Mutating a minibinder against a Sphingomonas nucleotidyltransferase

The target is a nucleotidyltransferase from Sphingomonas, with the sequence: MTDVAPLLRGGLERCARIVAGCEELVPFLAPVLPVQDDDLARLPVIERIASIALLKRYEQLQDMIGRLFRTYLSWDGEDVRDMSRRDQANRMERYHLIGDADDWMDFLDLRNRLVHEYPVNEIEQVDRVNECWAAIPRLTDIYEKLRQRLSEQGFHA

The starting binder is: MSSAARSAEFSRRLEEEYGVDPETYLKLMFGPDYEYYYDRFRNGDDDDDDEIYDVFDKFFYYYR

The two are predicted to dock like this:
């Protein structure tokens, strides 16, 4: 019997640290986001750094929650090696741990664009920053629901 | 270019062009992972594939 509980515990702890890292950016970003067109380049330097850090926090958070989904499904007895990312999202929706599998797939699509593509222009970069700003609270809510569900299922120690 | 030379160049650009010390930059950029990356950055780790340099390259690309 393979025990995935240590992996799940470590993943929850990692997500908590990432969420705290998101909260650290809020004082710098909440006064200035969402930004318009070329306003991003006109921000004071710390806020400009924080805007790029926001993209990194989004990547970290989306990645870690996705890994938590797979670890949770394994802990619940499923063979995740036979499941696509869409299959995983559909299952998490069925468990009511996310509201809409399509929204999760949109989070993943954004993450993939951030990792694999450079923006075509500054307008696209502004769109990416604003999109991540709107998404991080929604990703944080998903993490909190998963943490609460695991507690209800008797996982925690 | 060696990792130590890259770290020195990125530090110079941050300080000269933006007035920001590397530790402050890395605290903001990496959050919970900051201490790990700052130690490697400061010591000039020879791993050129390090995530630190990717993040610096993206920052300077966006805010040239």
């Amino acid at each position: 019997m393979t025990d995935v509980a240590p992996l799940l515990r470590g993943g929850l702890e990692r997500c908590a640290r990432i969420v705290a890292g998101c909260e650290e950016l809020v004082p710098f970003l909440a006064p200035v986001l969402p930004v318009q067109d070329d306003d991003l380049a006109r921000l004071p330097v710390i806020e400009r750094i924080a805007s790029i850090a926001l993209l990194k926090r989004y990547e970290q958070l989306q990645d870690m929650i996705g890994r938590l989904f797979r670890t949770y499904l394994s802990w619940d007895g499923e063979d995740v090696r036979d499941m696509s990312r869409r299959d995983q999202a559909n299952r998490m929706e069925r468990y009511h741990l996310i509201g809409d599998a399509d929204d999760w797939m949109d989070f993943l699509d954004l993450r993939n664009r951030l990792v694999h593509e450079y923006p075509v222009n500054e307008i696209e970069q502004v769109d990416r920053v604003n999109e991540c700003w709107a998404a991080i609270p929604r990703l944080t809510d998903i993490y909190e629901k998963l943490r609460q569900r695991l507690s209800e299922q008797g996982f925690h120690a | 270019m060696s990792s130590a030379a890259r770290s020195a160049e990125f530090s110079r650009r941050l300080e000269e062009e933006y007035g920001v010390d590397p530790e402050t930059y890395l605290k903001l950029m990496f959050g919970p992972d900051y201490e790990y990356y700052y130690d490697r950055f400061r010591n000039g780790d020879d791993d050129d594939d390090d995530e630190i340099y990717d993040v610096f390259d993206k920052f300077f690309y966006y805010y040239r």

All structures and changes in binding described here are predictions, not measurements.

The binder's Phe30, in helix 2, rests against the target's Lys56. In your view, is the F30P variant a gain or a loss for binding?

Result: A predicted loss. The variant has no reliable placement on the target. Proline lacks a backbone NH and may distort the end of the helix, besides removing the aromatic ring.

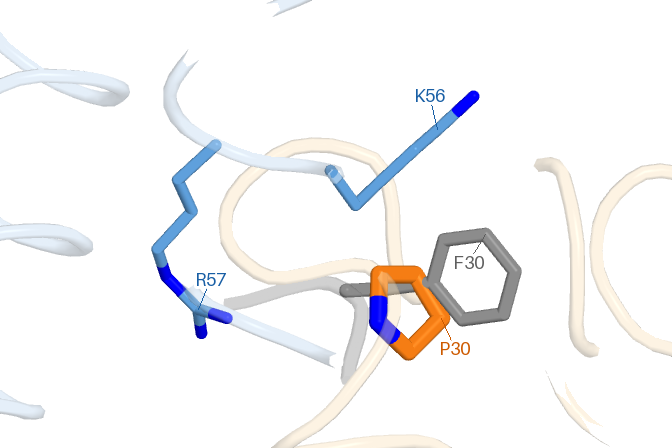
F30P near the target's Lys56 and Arg57, with the old side chain gray, the new one orange and target residues blue. Throughout, dashed lines are the polar contacts of just the one model drawn; only those that persist from model to model count as bonds in the text.

The binder's loop residue Gly31 grazes the target's Arg57, while Lys58 in helix 4 lies against the target's Tyr118. What happens to binding with G31Q+K58V?

Result: Predicted binding deteriorates, and no trustworthy bound arrangement emerges. The loop may need glycine's flexibility, or valine may suit the helix poorly; the two effects cannot be separated.

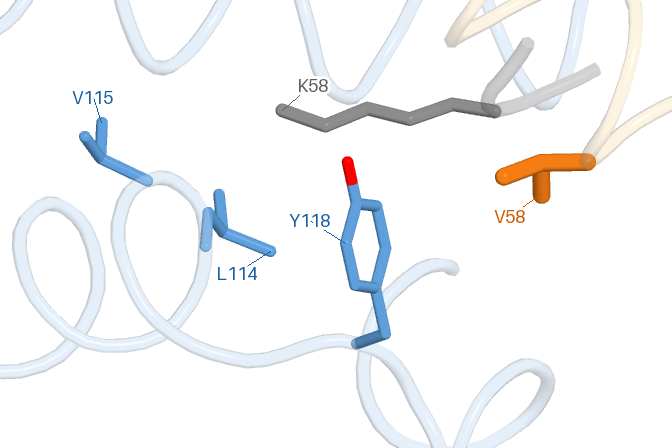
K58V beside the target's Leu114, Val115 and Tyr118.

In binder helix 2, Leu28 touches the target's Ile46 and Ile49, and its backbone hydrogen-bonds to Arg57. Nearby, Phe30 meets the target's Lys56. After L28I+F30L, how well does the binder bind?

Result: Less well than before, the prediction says, and its position is uncertain. Branching near the backbone at 28 or losing the ring at 30 could each spoil the fit.

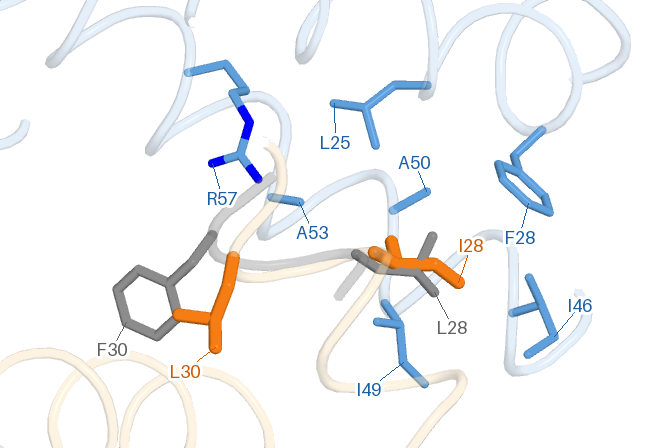
L28I+F30L with target residues including Phe28, Ile46, Ile49 and Arg57.

Phe59, in binder helix 4, leans on the target's Ile49. Can F59V out-bind the incumbent, the best design so far, which is still the starting one?

Result: No, it is predicted to tie and is not kept. Val59 touches the target's Arg48, Ile49 and Ile52, and neighboring Phe60 joins the interface, but the binder's Tyr63 loses its hydrogen bond to the target's Ser51. These changes may cancel out.

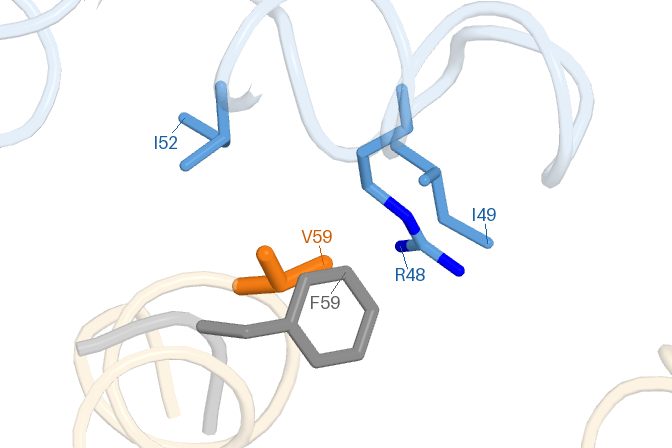
F59V against the target's Arg48, Ile49 and Ile52.

F59P replaces the same ring, which sits on the target's Ile49, with proline. Would you call it a gain or a loss?

Result: A computed loss, with no convincing complex. Since valine is tolerated here, disruption of helix 4 is a likelier cause than the missing ring.

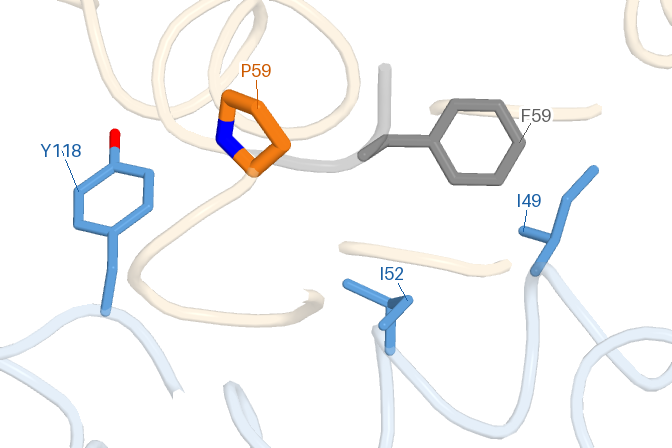
F59P laid onto the earlier design's pose, near the target's Ile49, Ile52 and Tyr118.

The binder's Leu28 lies against the target's Ile46 and Ile49. What happens to binding when it becomes histidine, in L28H?

Result: Binding is expected to weaken, and the binder cannot be placed with confidence. A polar ring is probably a poor partner for these hydrocarbon side chains.

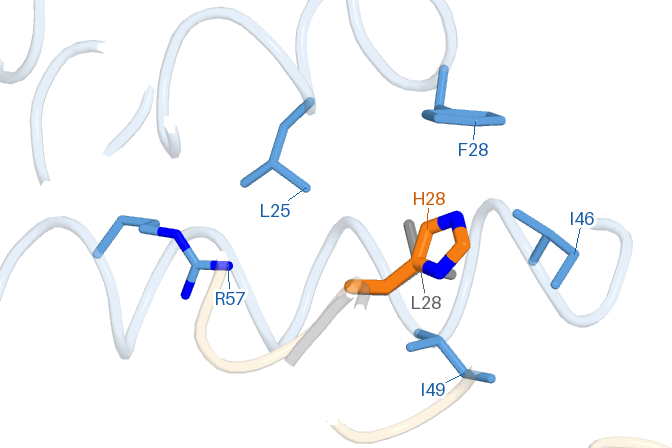
L28H among the target's Leu25, Phe28, Ile46, Ile49 and Arg57.

Glu51, in binder helix 4, forms a salt bridge with the target's Lys56. How well does the binder bind after E51Q?

Result: About as well as before, by prediction, so the incumbent stays. Neutral Gln51 only brushes that lysine. The salt bridge seems to contribute little, as is common where water competes for the charges.

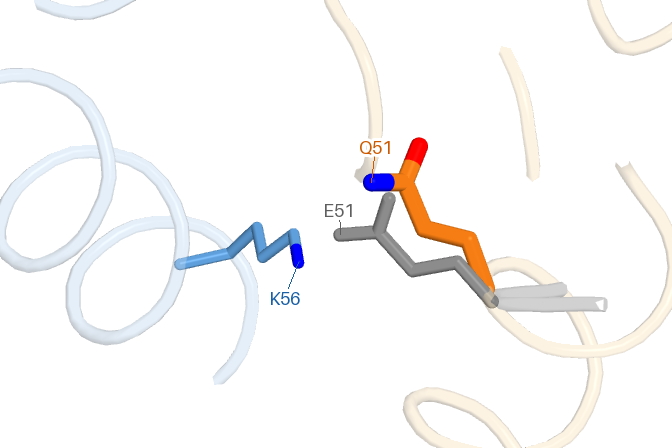
E51Q beside the target's Lys56.

Gly31, in the loop after binder helix 2, makes only slight contact with the target's Arg57. Can G31R out-bind the incumbent?

Result: No, its predicted binding falls short, and no dependable pose appears. Both variants that replace this glycine have lost ground, suggesting that the loop needs its backbone freedom.

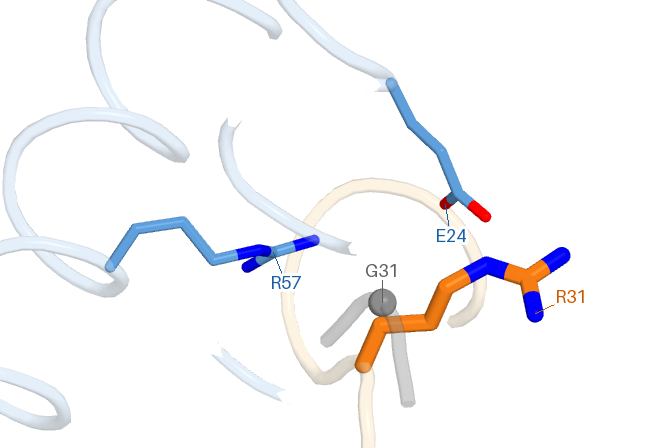
G31R near the target's Glu24 and Arg57.

The binder's loop residue Val20 nestles against the target's Val45 and Ile49. Is V20L a gain or a loss?

Result: Neither; the prediction is a wash, and valine stays. Leu20 only skims the target's Ile49, and the binder's Leu28 loses touch with the target's Ile46. A longer side chain need not make more contact.

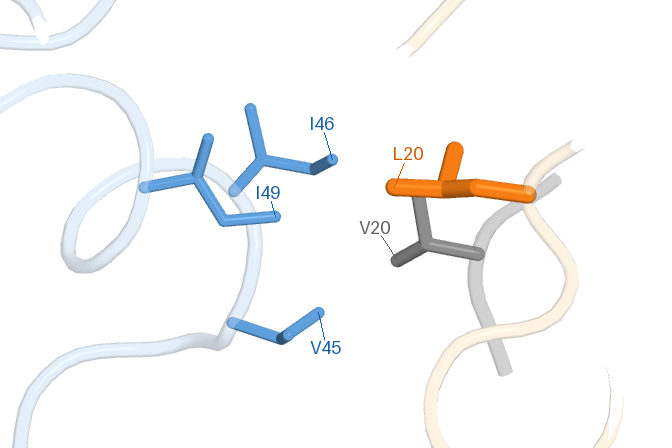
V20L beside the target's Val45, Ile46 and Ile49.

Glu17, in binder helix 1, has no lasting contact with the target. What happens to binding when E17K reverses its charge?

Result: Predicted binding improves greatly, and this variant becomes the incumbent. Lys17 makes no steady contact either. Elsewhere, the binder's Asp33 gains a salt bridge to the target's Arg17, Pro32 trades that arginine for the target's Gly21, and Tyr62 trades the target's Pro119 for Leu40. Easing repulsion within this acidic binder may help, but the contacts do not clearly explain so large a gain.

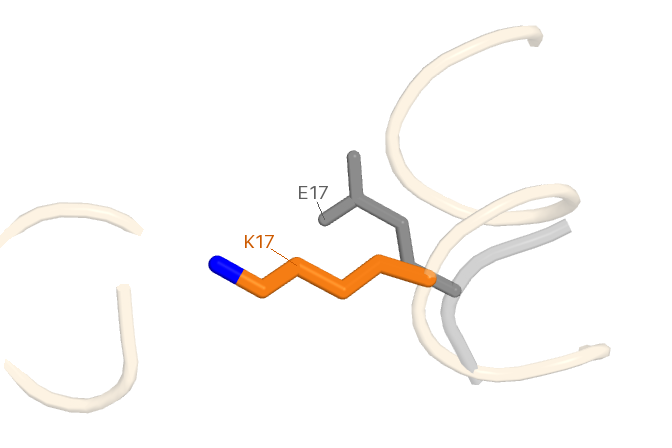
E17K, with no target residue close enough to draw.

Met29, in binder helix 2, touches the target's Ile49, Ile52 and Ala53, and its backbone hydrogen-bonds to Arg57. After M29I, how well does the new incumbent bind?

Result: Far less well, as modelled. Ile29 keeps the same partners, but the binder's Leu28 leaves the target's Phe28, Asp33 loses its bridge to the target's Arg17, and new hydrogen bonds form to the target's Gln60. Branched isoleucine may seat this region differently from flexible methionine.

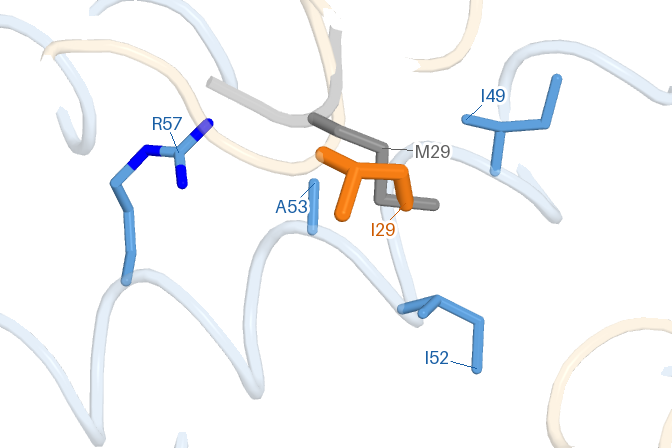
M29I against the target's Ile49, Ile52, Ala53 and Arg57.

Tyr25, in binder helix 2, touches the target's Ile49. The binder's Lys58 meets the target's Tyr118 and hydrogen-bonds to the backbone of Leu114. Would you judge Y25F+K58L a gain or a loss?

Result: A predicted gain, and both mutations are carried forward. Phe25 keeps its partner, while Leu58 gives up the hydrogen bond and contacts the target's Ile52 as well as Tyr118. The binder's Tyr62 gains the target's Ile52, Leu55 and Pro119. A more continuous nonpolar face is a plausible reason, though neither mutation can be credited alone.

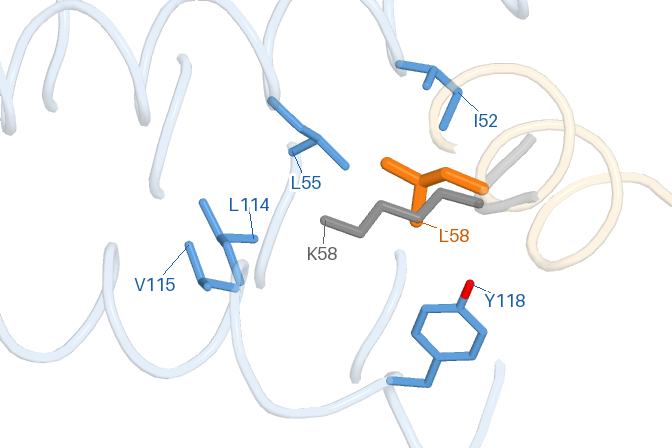
K58L among the target's Ile52, Leu55, Leu114, Val115 and Tyr118.

The binder's Phe25 now rests on the target's Ile49, and its Glu51 scarcely reaches the target's Lys56. Can F25D+E51D out-bind the incumbent?

Result: No, it is predicted to fall far short, with no reliable bound position. Putting a charge against isoleucine is the likelier culprit, although the shorter acid at 51 may contribute.

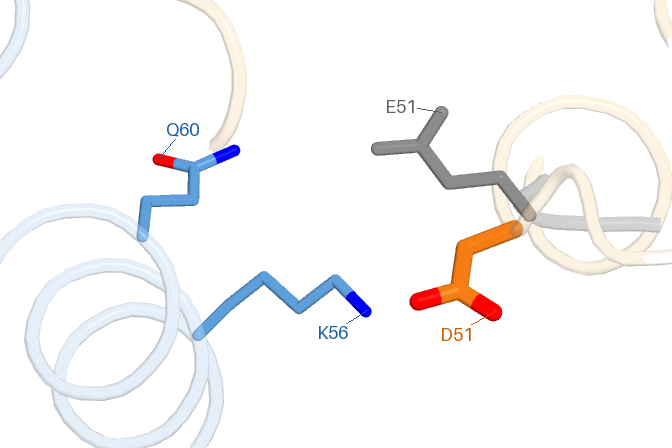
E51D, with the variant laid onto the earlier design's pose, near the target's Lys56 and Gln60.

In the current incumbent, Gly31 lightly brushes the target's Glu24 and Arg57. What happens to binding with G31R in this setting?

Result: Computed binding deteriorates sharply. Arg31 forms a salt bridge with the target's Glu24 and a backbone hydrogen bond to Arg57, but the binder's Pro32 and Leu28 lose the target's Glu24 and Ile46, respectively. The new bonds apparently cannot repay the cost of replacing glycine in this loop.

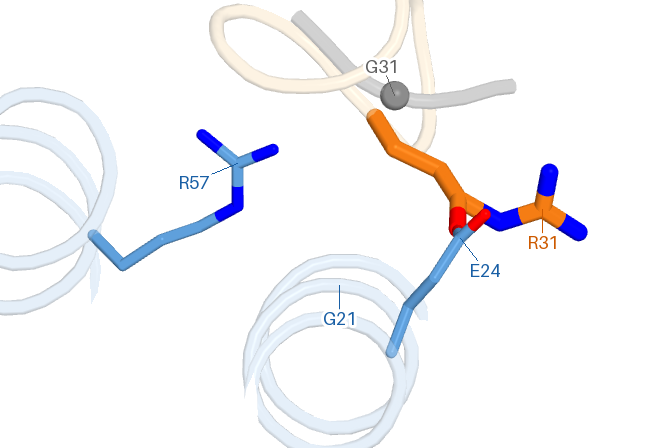
G31R beside the target's Gly21, Glu24 and Arg57.

Asp49, in binder helix 4, has no consistent partner on the target. How well does the binder bind after D49L?

Result: Better than before, by prediction, and the mutation is kept. Leu49 also lacks a steady partner, so contacts do not explain the gain. Leucine favors helices more than aspartate does and removes a charge from a very acidic stretch, which may steady the binder.

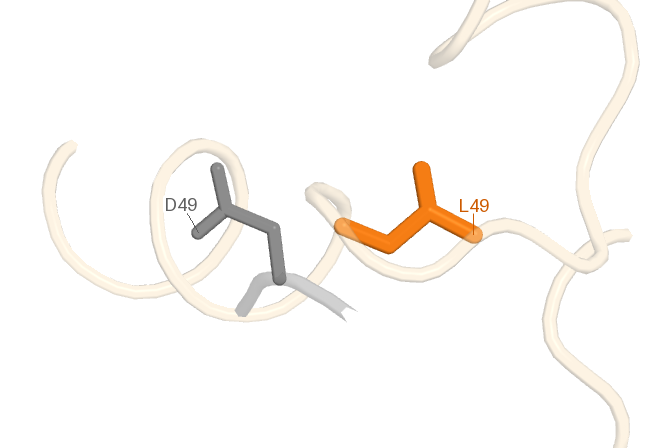
D49L, with the old binder laid onto the new pose and no target residue near enough to draw.

The binder's Met29 still meets the target's Ile49, Ile52 and Ala53, with a backbone bond to Arg57. On this incumbent, is M29I a gain or a loss?

Result: A modelled loss. Ile29 retains those contacts, but the binder shifts, and its Leu28 parts from the target's Phe28 and Ile46. Again, isoleucine seems to fit at its neighbor's expense.

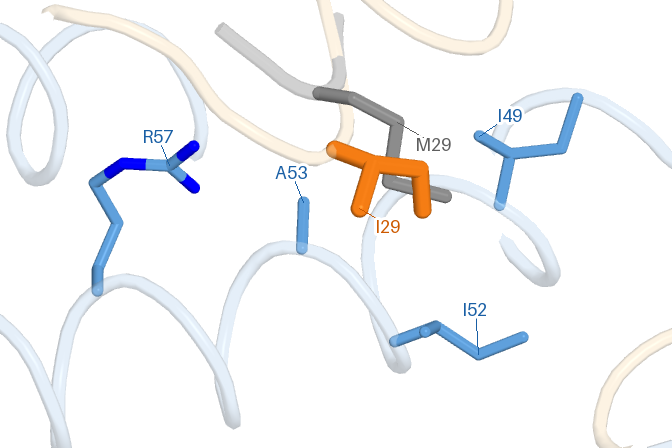
M29I with the target's Ile49, Ile52, Ala53 and Arg57.

Glu15, in binder helix 1, holds no steady target contact, while Met29 has the partners just described. What happens to binding with E15R+M29I?

Result: Binding is predicted to decline. Arg15 finds no lasting partner, and the binder shifts with the same contact changes as for M29I alone. This charge reversal does not rescue the isoleucine, which probably drives the loss.

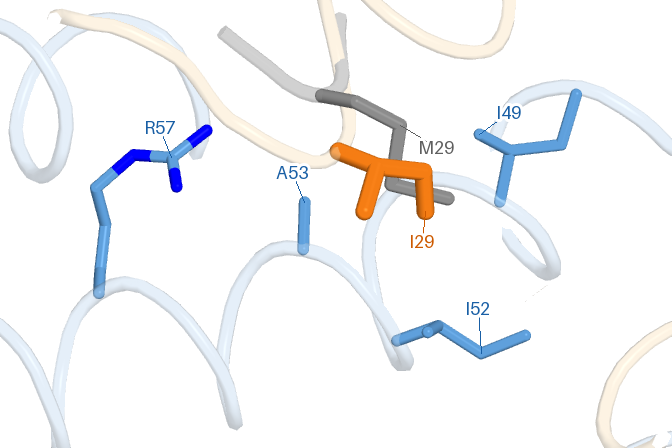
M29I in the double variant, near the target's Ile49, Ile52, Ala53 and Arg57.

Leu26 sits in binder helix 2 without steadily touching the target. After L26I, how well does the binder bind?

Result: Far less well, the prediction says. Ile26 has no regular target partner either, yet contacts rearrange: the binder's Pro32, Val55 and Tyr62 lose the target's Glu24, Lys56 and Leu55, respectively, while Asp33 gains a bridge to the target's Arg14. Leucine may be needed to hold the binder's helices in position.

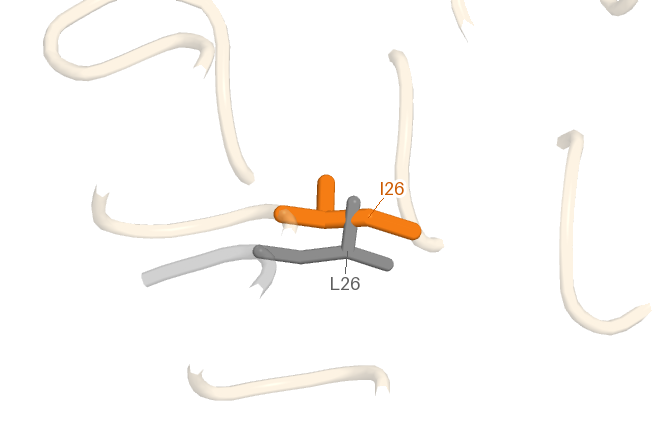
L26I, with no target residue within drawing range.

Tyr63, in binder helix 4, lies against the target's Leu40, Arg48 and Ile52 and hydrogen-bonds to Ser51. Can Y63F out-bind the incumbent?

Result: No, they tie in predicted binding, and tyrosine stays. Phe63 loses the hydrogen bond but keeps the other partners and adds the target's Ala41. The ring appears to matter more than its hydroxyl.

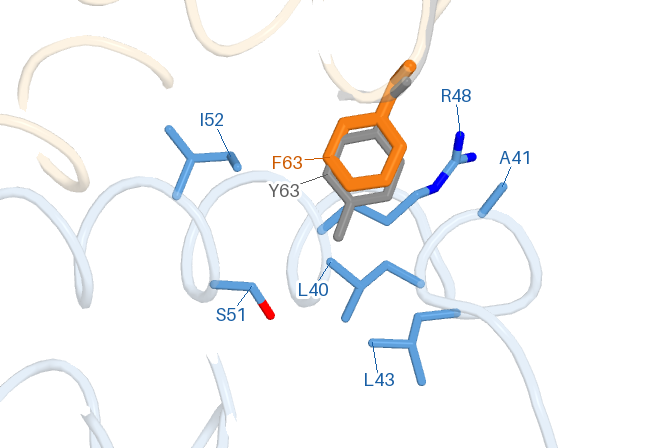
Y63F among the target's Leu40, Ala41, Leu43, Arg48, Ser51 and Ile52.

The best design overall carries E17K+Y25F+D49L+K58L. Its interface is confidently modelled, and it is predicted to bind far better than the start. Its sequence is: MSSAARSAEFSRRLEEKYGVDPETFLKLMFGPDYEYYYDRFRNGDDDDLDEIYDVFDLFFYYYR

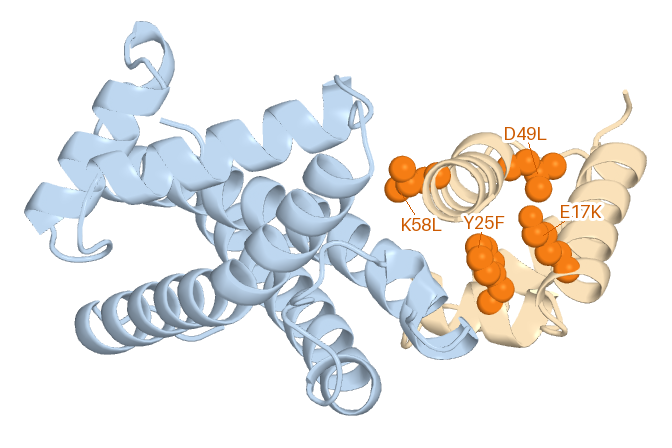
The final complex, with the target pale blue, the binder pale orange and side chains that differ from the start as orange spheres.

For this target, the predictions favor a largely nonpolar face covering its Ile49 and Ile52 and extending to Tyr118 and Pro119. Binder helix 2 supplies one part, with an aromatic ring at 25, leucine at 28 and flexible methionine at 29; the last two also hold the target's Arg57 through backbone hydrogen bonds. Helix 4 supplies the other through Leu58, Phe59, Tyr61, Tyr62 and Tyr63, while the binder's Tyr18 and Val20 add contact with the target's Val45 and Ile49. Phe25 and Leu58 are favored as a pair. Leucine at 20, glutamine at 51, valine at 59 and phenylalanine at 63 are tolerated without advantage.

Away from the interface, the predictions favor lysine at binder position 17 and leucine at 49 over the original acids, along with keeping Leu26. They argue against proline at 30 or 59, isoleucine at 26 or 29, histidine at 28 and probably a charge at 25. They also favor leaving Gly31 alone, even when a replacement offers a new salt bridge.